Editing a minibinder against phosphoribosylformylglycinamidine synthase

The target is phosphoribosylformylglycinamidine synthase from a Chloroflexota bacterium.

Target sequence: MHRIEVFPKRYLPDTKGLGLVKEVIDLGITAVSDIRVVDIYWLDADLTSDELELICRGLLADPVTQEYQYDRDSRGGDGYHVI

Starting binder: SREAQIAFGRALIEARKAQGYDPEVLDEIADIFARNGAALSPPSIAYVYDKNGRVYEAPAERDYLIAFLRFVFENQ

Backbone model:
């Protein structure tokens, strides 16, 4: 089982996230400062690292606009502190 | 279901071909999926940041996201 994150390149805006933040604040949930939308894919297959890499770059990520990261373990101990 | 996840993987490959991704690479990926019985789950998530820098993992679908945030932030 592989967990794959696909997200906009850092120099590009997260337009989905920006739209959601604006909407959430307009509804009165003002404690929110930012929202970032990440496509998560769960891939259940026994794969070599070369096969997994090919799938990520050739199928899952848009090579022009997106980056990917797979099987990353967040070792912060306090939930998701991403980026 | 696993059958639905296998079908999604095949459908995504076809969608990428229509979008102009490299068809030879996509055919290789299709063979990899078939050999391994690969199942692909199509979720999106939202990382939500509050004003103190705390991070929450939430559903990315709008209505579920709003319900989650009301639950989390109404009791703060």
């Amino acid at each position: 089982m592989h967990r794959i994150e696909v997200f906009p390149k850092r120099y590009l805006p997260d337009t989905k996230g920006l739209g959601l933040v604006k909407e959430v604040i307009d509804l009165g949930i003002t404690a929110v400062s930012d929202i970032r939308v990440v496509d998560i894919y769960w891939l259940d297959a026994d794969l070599t690292s070369d096969e997994l890499e090919l799938i990520c770059r050739g199928l899952l990520a848009d090579p022009v606009t997106q980056e990917y990261q797979y099987d990353r373990d967040s070792r912060g101990g306090d939930g998701y502190h991403v980026i | 279901s696993r059958e639905a996840q296998i079908a999604f993987g095949r459908a995504l490959i076809e969608a990428r071909k229509a979008q102009g991704y490299d068809p030879e690479v996509l055919d290789e990926i299709a063979d990899i999926f078939a050999r391994n019985g690969a199942a692909l789950s199509p979720p999106s998530i939202a990382y939500v940041y509050d004003k103190n820098g705390r991070v929450y993992e939430a559903p990315a679908e709008r209505d579920y996201l709003i319900a989650f945030l009301r639950f989390v932030f109404e009791n703060q």

Every structure and effect on binding described here is computed, not measured.

1. Binder Y49 pairs its backbone with target S33 and D34 and lies against D34 and R36, while binder A60 grazes target L20 and V37. What do Y49F and A60S do? Result: Predicted affinity holds level, so the starting binder remains the parent sequence, the best design so far. F49 keeps the same contacts, suggesting that the tyrosine hydroxyl is dispensable.

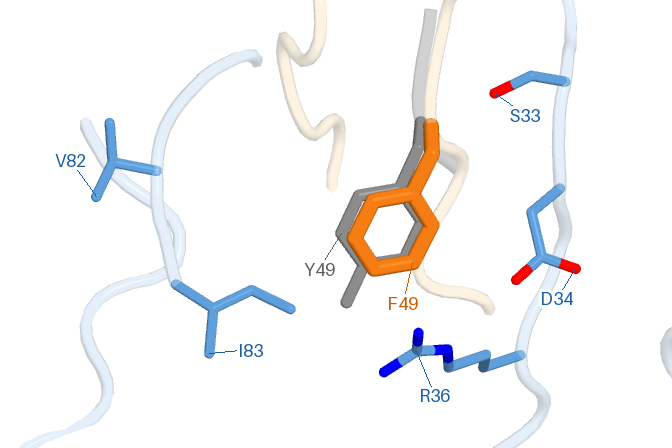
Y49F beside target S33, D34 and R36, with the old side chain gray, the new one orange and target residues blue. The close-ups each come from a single predicted structure, whose polar contacts are dashed; the description keeps to bonds found in a majority of the models.

2. What if that tyrosine changes through Y49R, together with N36T at a position skirting target A45, D46 and L47? Result: The modelled interface improves, and both edits are kept. R49 preserves the backbone pairing but trades packing against target D34 and R36 for Y80, while T36 stays peripheral. Binder P42, P43 and Y47 also gain contacts, so the benefit may be distributed.

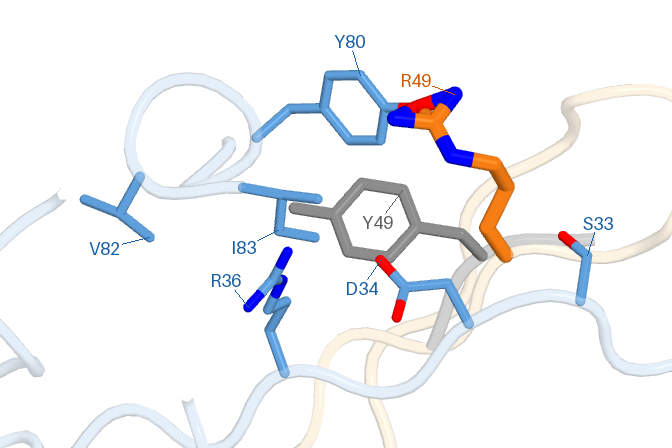
Y49R among target S33, D34, R36 and Y80.

3. Binder Y21 sits loosely by target G58, L59, A61 and D62; binder P42 and V55 meet target Y41 and Y80, respectively. How do Y21W, P42K and V55I fare? Result: Predicted affinity rises, and this mutant becomes the parent sequence. W21 settles against those neighbours, K42 adds a salt bridge to target D39, and I55 retains target Y80. Together these may outweigh the loss of hydrogen bonds from binder P43 and S44, though no edit is tested alone.

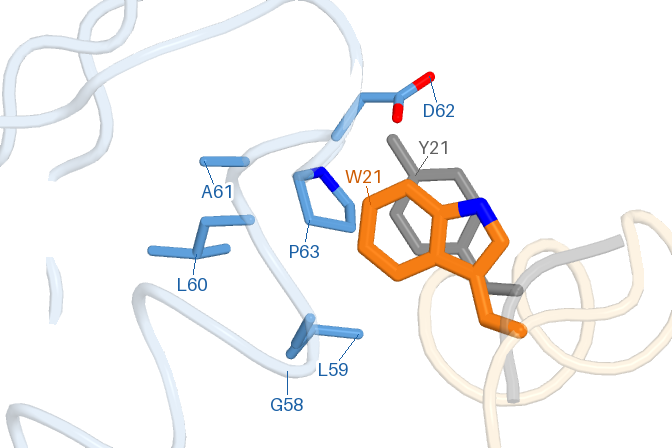
Y21W beside target G58 through P63.

4. Binder I32 leans on target E51, and binder R49 pairs with the backbone of target S33 and D34. What follows from I32N and R49K? Result: Little changes in the prediction, and neither edit is kept. Both new residues preserve those contacts, as is plausible at 49, where the hydrogen bonds use the main chain.

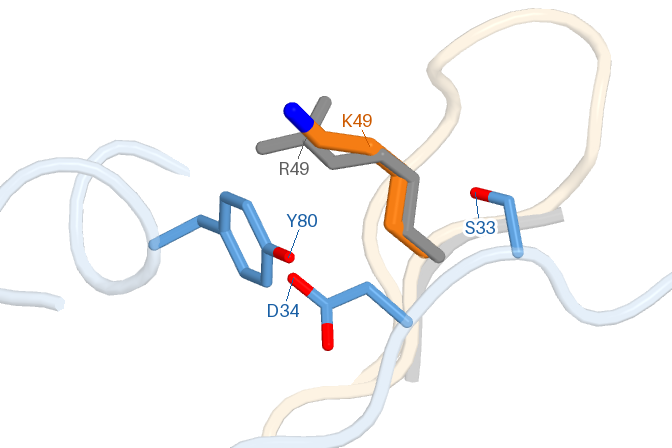
R49K near target S33, D34 and Y80.

5. Binder R2 forms a salt bridge with target D44, and binder V25 touches target L54. What about R2E and V25I? Result: The pair is expected to make little difference, and the parent sequence stands. I25 still reaches target L54, while E2 has no lasting partner, so the salt bridge appears expendable.

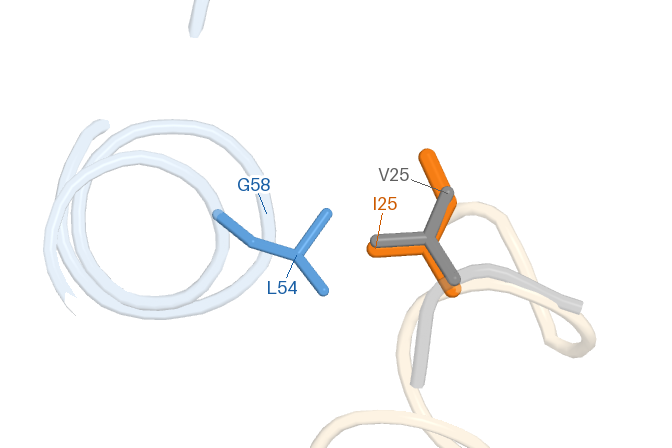
V25I beside target L54 and G58.

6. Binder W21 covers target G58, L59, A61 and D62, while binder E74 brushes target L27, G28 and I29. What do W21F and E74D bring? Result: Predicted affinity is about the same, and both are set aside. F21 exchanges target L59 for P63, and D74 makes no stable contact. A smaller ring seems adequate at 21.

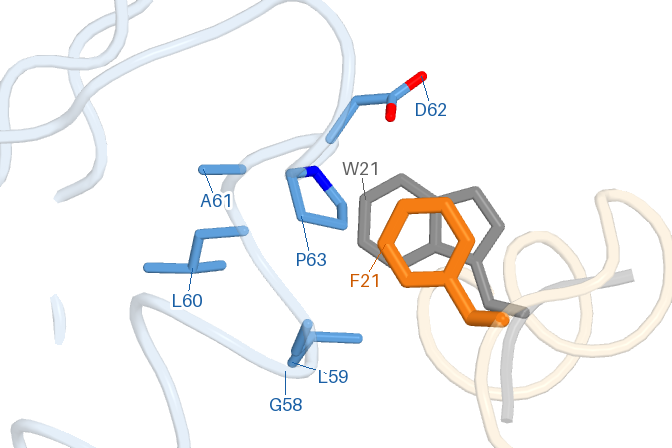
W21F beside target G58 through P63.

7. Binder K51 rests on target A31 and bonds to its backbone; binder E57 has no consistent partner. How does a K51D, E57P mutant compare? Result: The modelled interface is comparable, and the parent sequence stays. D51 keeps both interactions despite the reversed charge, suggesting that charge matters little here. P57 remains unengaged.

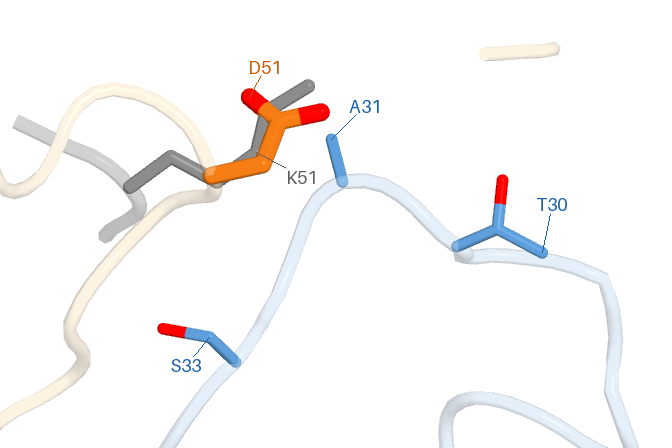
K51D near target T30, A31 and S33.

8. Binder A38 lightly touches target L43, D44 and A45, and binder L65 nestles against target L20 and I35. What happens with A38K and L65M? Result: Predicted affinity falls sharply, and the mutant is dropped. K38 presses on target D44 and A45, and M65 keeps the leucine's partners, but binder R2, R16 and L69 lose contacts. A long lysine just before the pairing strand, or a more flexible methionine, may disturb the fit; the two effects cannot be separated.

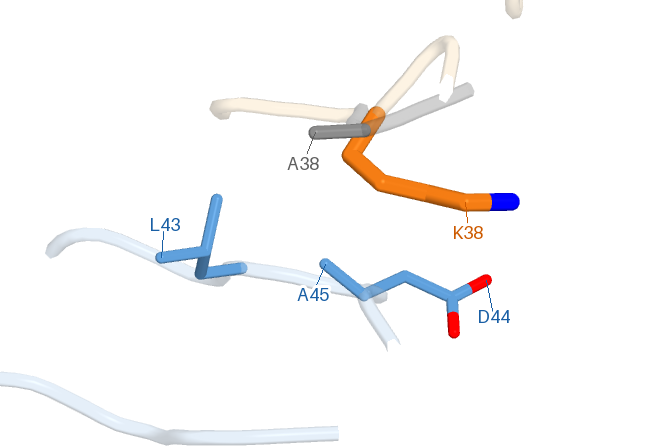
A38K beside target L43, D44 and A45.

9. Binder R16 lies against target L59 and bonds to its backbone, binder T36 skirts target A45 to L47, and binder L40 contacts target Y41 and L43. What comes of R16Y, T36M and L40I? Result: The modelled interface deteriorates badly, and none is kept. Y16 bonds to the backbone of target G58 and L59, M36 reaches target L43 and A45, and binder I40 keeps the leucine's partners. However, binder I13 and W21 lose target L59, so the new side chains may displace their neighbours.

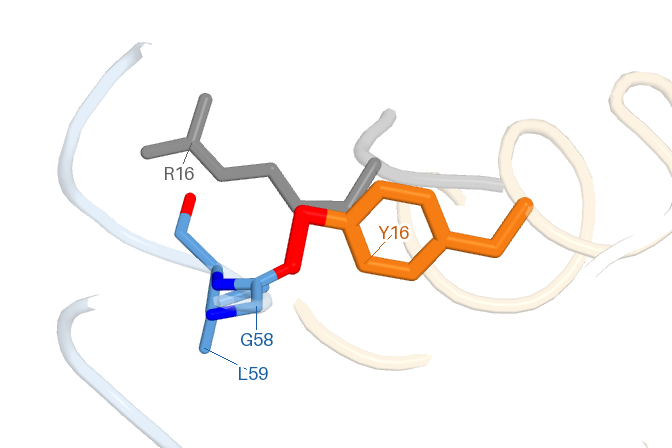
R16Y by target G58 and L59, with the old binder laid onto the new pose.

10. With binder W21 covering target G58, L59, A61 and D62, and binder R70 just reaching target L27 and I29, what do W21M and R70Y do? Result: Predicted affinity hardly moves, leaving the parent sequence in place. M21 makes only glancing contacts, while Y70 settles on target I29. The changes may offset each other, or both may matter little.

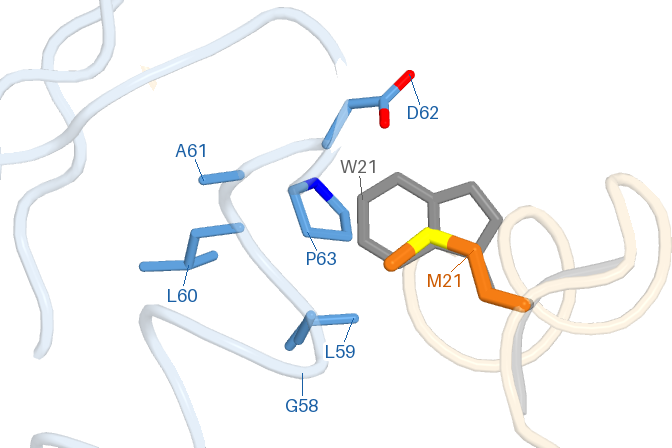
W21M beside target G58 through P63.

11. Binder L65 meets target L20 and I35, and binder F73, on the same helix, meets target I29, A31 and V32. What is the effect of L65D and F73W? Result: The edits are expected to hurt and are discarded. D65 disengages, W73 retains only target I29, and binder R62 loses its salt bridge to target E23. A carboxylate facing a hydrophobic patch is a likely cause, though the larger ring may contribute.

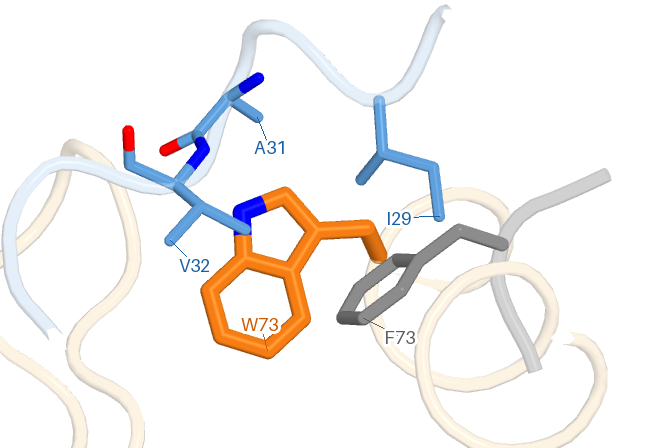
F73W beside target I29, A31 and V32.

12. Binder P43, in the pairing strand, touches target I40 and W42, while binder E74 only brushes target L27 to I29. How do P43I and E74L fare? Result: Predicted affinity rises, and both join the parent sequence. I43 restores a backbone hydrogen bond to target I40, binder S44 again bonds to target D39, and L74 rests on target I29. Unlike proline, isoleucine has a backbone NH and favors strands, while leucine suits a nonpolar neighbour; either could explain the gain.

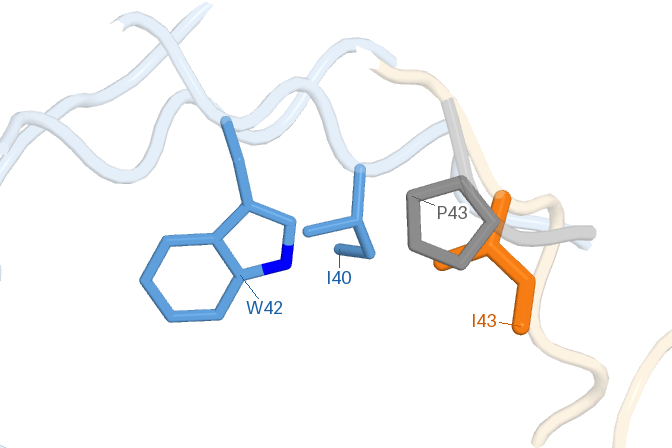
P43I beside target I40 and W42.

13. Binder L12 contacts target L59, and the backbone of binder D50 bonds to target S33. What about L12Y and D50S? Result: The computed outcome is a near tie, and neither is adopted. Y12 adds a hydrogen bond to target Y41 and packing against Y41 and L60, and S50 keeps its bond. Binder K42 loses its salt bridge, and the extra contacts bring no evident net benefit.

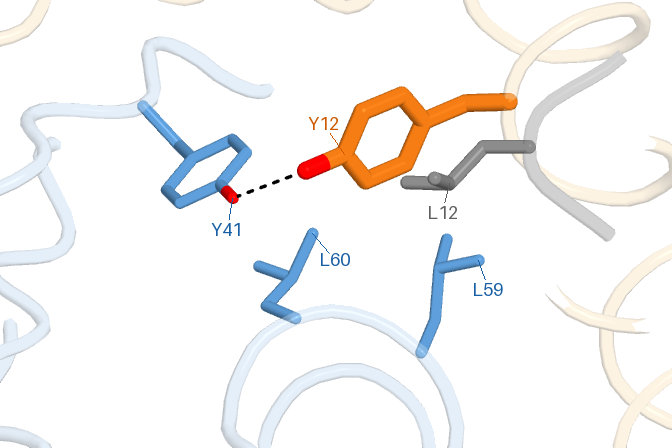
L12Y among target Y41, L59 and L60.

14. Binder I29 sits among target L54, I55, G58 and L59, binder T36 borders target A45 to L47, and binder A39 pairs with the backbone of target D44. What do I29L, T36S and A39L change? Result: Predicted affinity stays level, and the parent sequence is retained. L29 fills the same site, S36 remains peripheral, and L39 adds packing against target D44. Contacts lost by binder R2, L26 and F33 may cancel any gain.

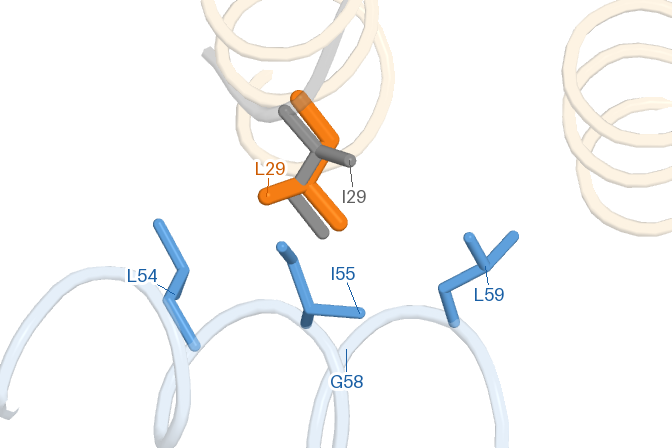
I29L among target L54, I55, G58 and L59.

15. Binder L12 and I29 both touch target L59, and binder I32 touches target E51. What if they turn polar through L12E, I29E and I32T? Result: The modelled interface rates about the same, and the edits are not kept. E12 and T32 make only faint contact, and E29 holds just target L54 and I55. The contacts do not explain why this lost packing is tolerated.

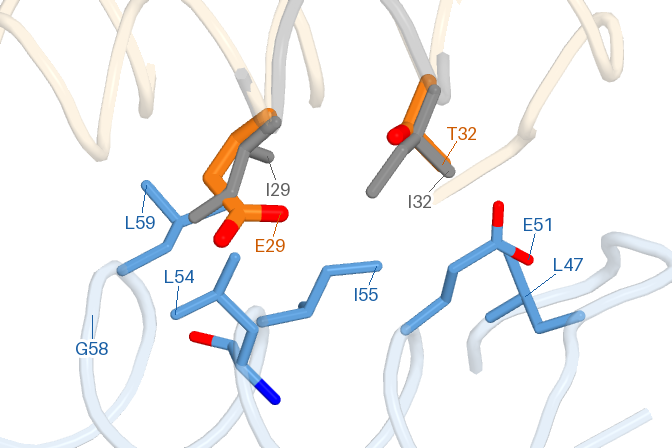
I29E and I32T facing target E51, L54, I55 and L59.

16. Binder S41 pairs with the backbone of target W42, and binder F73 covers target I29, A31 and V32. How do S41L and F73L compare? Result: No real change in affinity is predicted, so the parent sequence stands. L41 keeps the pairing and adds packing against target W42, whereas L73 scarcely reaches its neighbours. A gain at one site may balance a loss at the other.

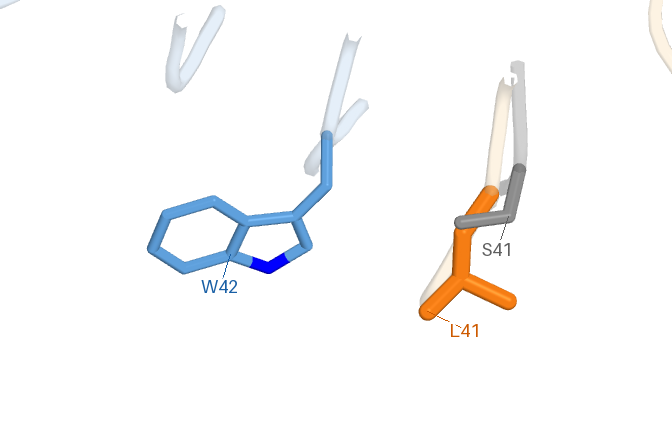
S41L beside target W42.

17. Binder K42 forms a salt bridge with target D39, binder R49 touches target Y80, and the backbones of binder R49 and D50 bond to target S33. What follows from K42M, R49K and D50N? Result: Predicted affinity is essentially unchanged, and none is adopted. M42 still lies against target D39 and Y41 without the salt bridge, and K49 loses target Y80. The backbone bonds at 49 and 50 survive and may matter more than these side chains.

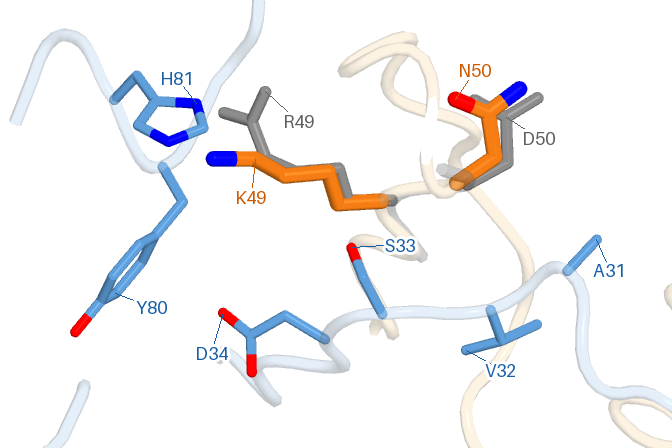
R49K and D50N near target S33, D34 and Y80.

The best design overall is mutant 12, carrying Y21W, N36T, P42K, P43I, Y49R, V55I and E74L. Its interface is confidently modelled and is predicted to be far better than that of the starting binder.

Final binder: SREAQIAFGRALIEARKAQGWDPEVLDEIADIFARTGAALSKISIAYVRDKNGRIYEAPAERDYLIAFLRFVFLNQ

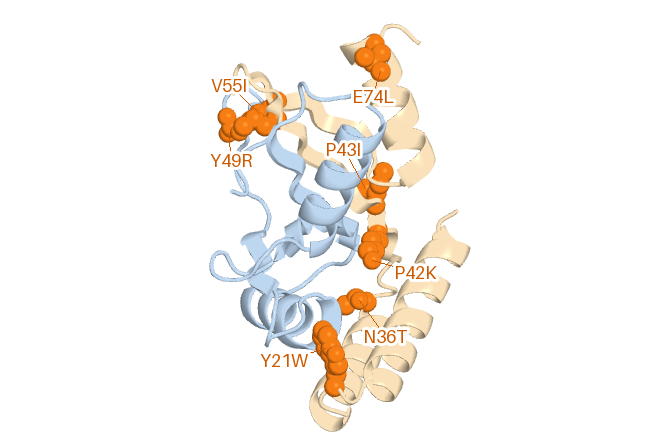
The final complex, with the target pale blue, the binder pale orange and side chains that differ from the start as orange spheres.

What does this target want from a binder? The predictions favor a binder strand and adjoining loop, positions 39 to 51, whose backbone pairs along target A31 to D44. Side chains at binder 41, 42 and 49 to 51 tolerate substitution. Isoleucine in place of proline at 43, lysine at 42 and arginine at 49 each accompany a gain, always alongside other edits.

Beside that strand, the predictions favor nonpolar cover for two target patches. Binder L65, L69, F73 and L74 lie over target L20, V24, I29 and V32. Binder I13, W21, I29 and F33 gather around target L59, whose backbone accepts a hydrogen bond from binder R16, although binder 12, 21 and 29 prove permissive around this second patch.

The models argue against an acid at binder 65 combined with tryptophan at 73, and more strongly against A38K with L65M, or R16Y with T36M and L40I. Both of those last combinations create new contacts while disturbing existing ones, so added contact alone is a poor guide to predicted affinity.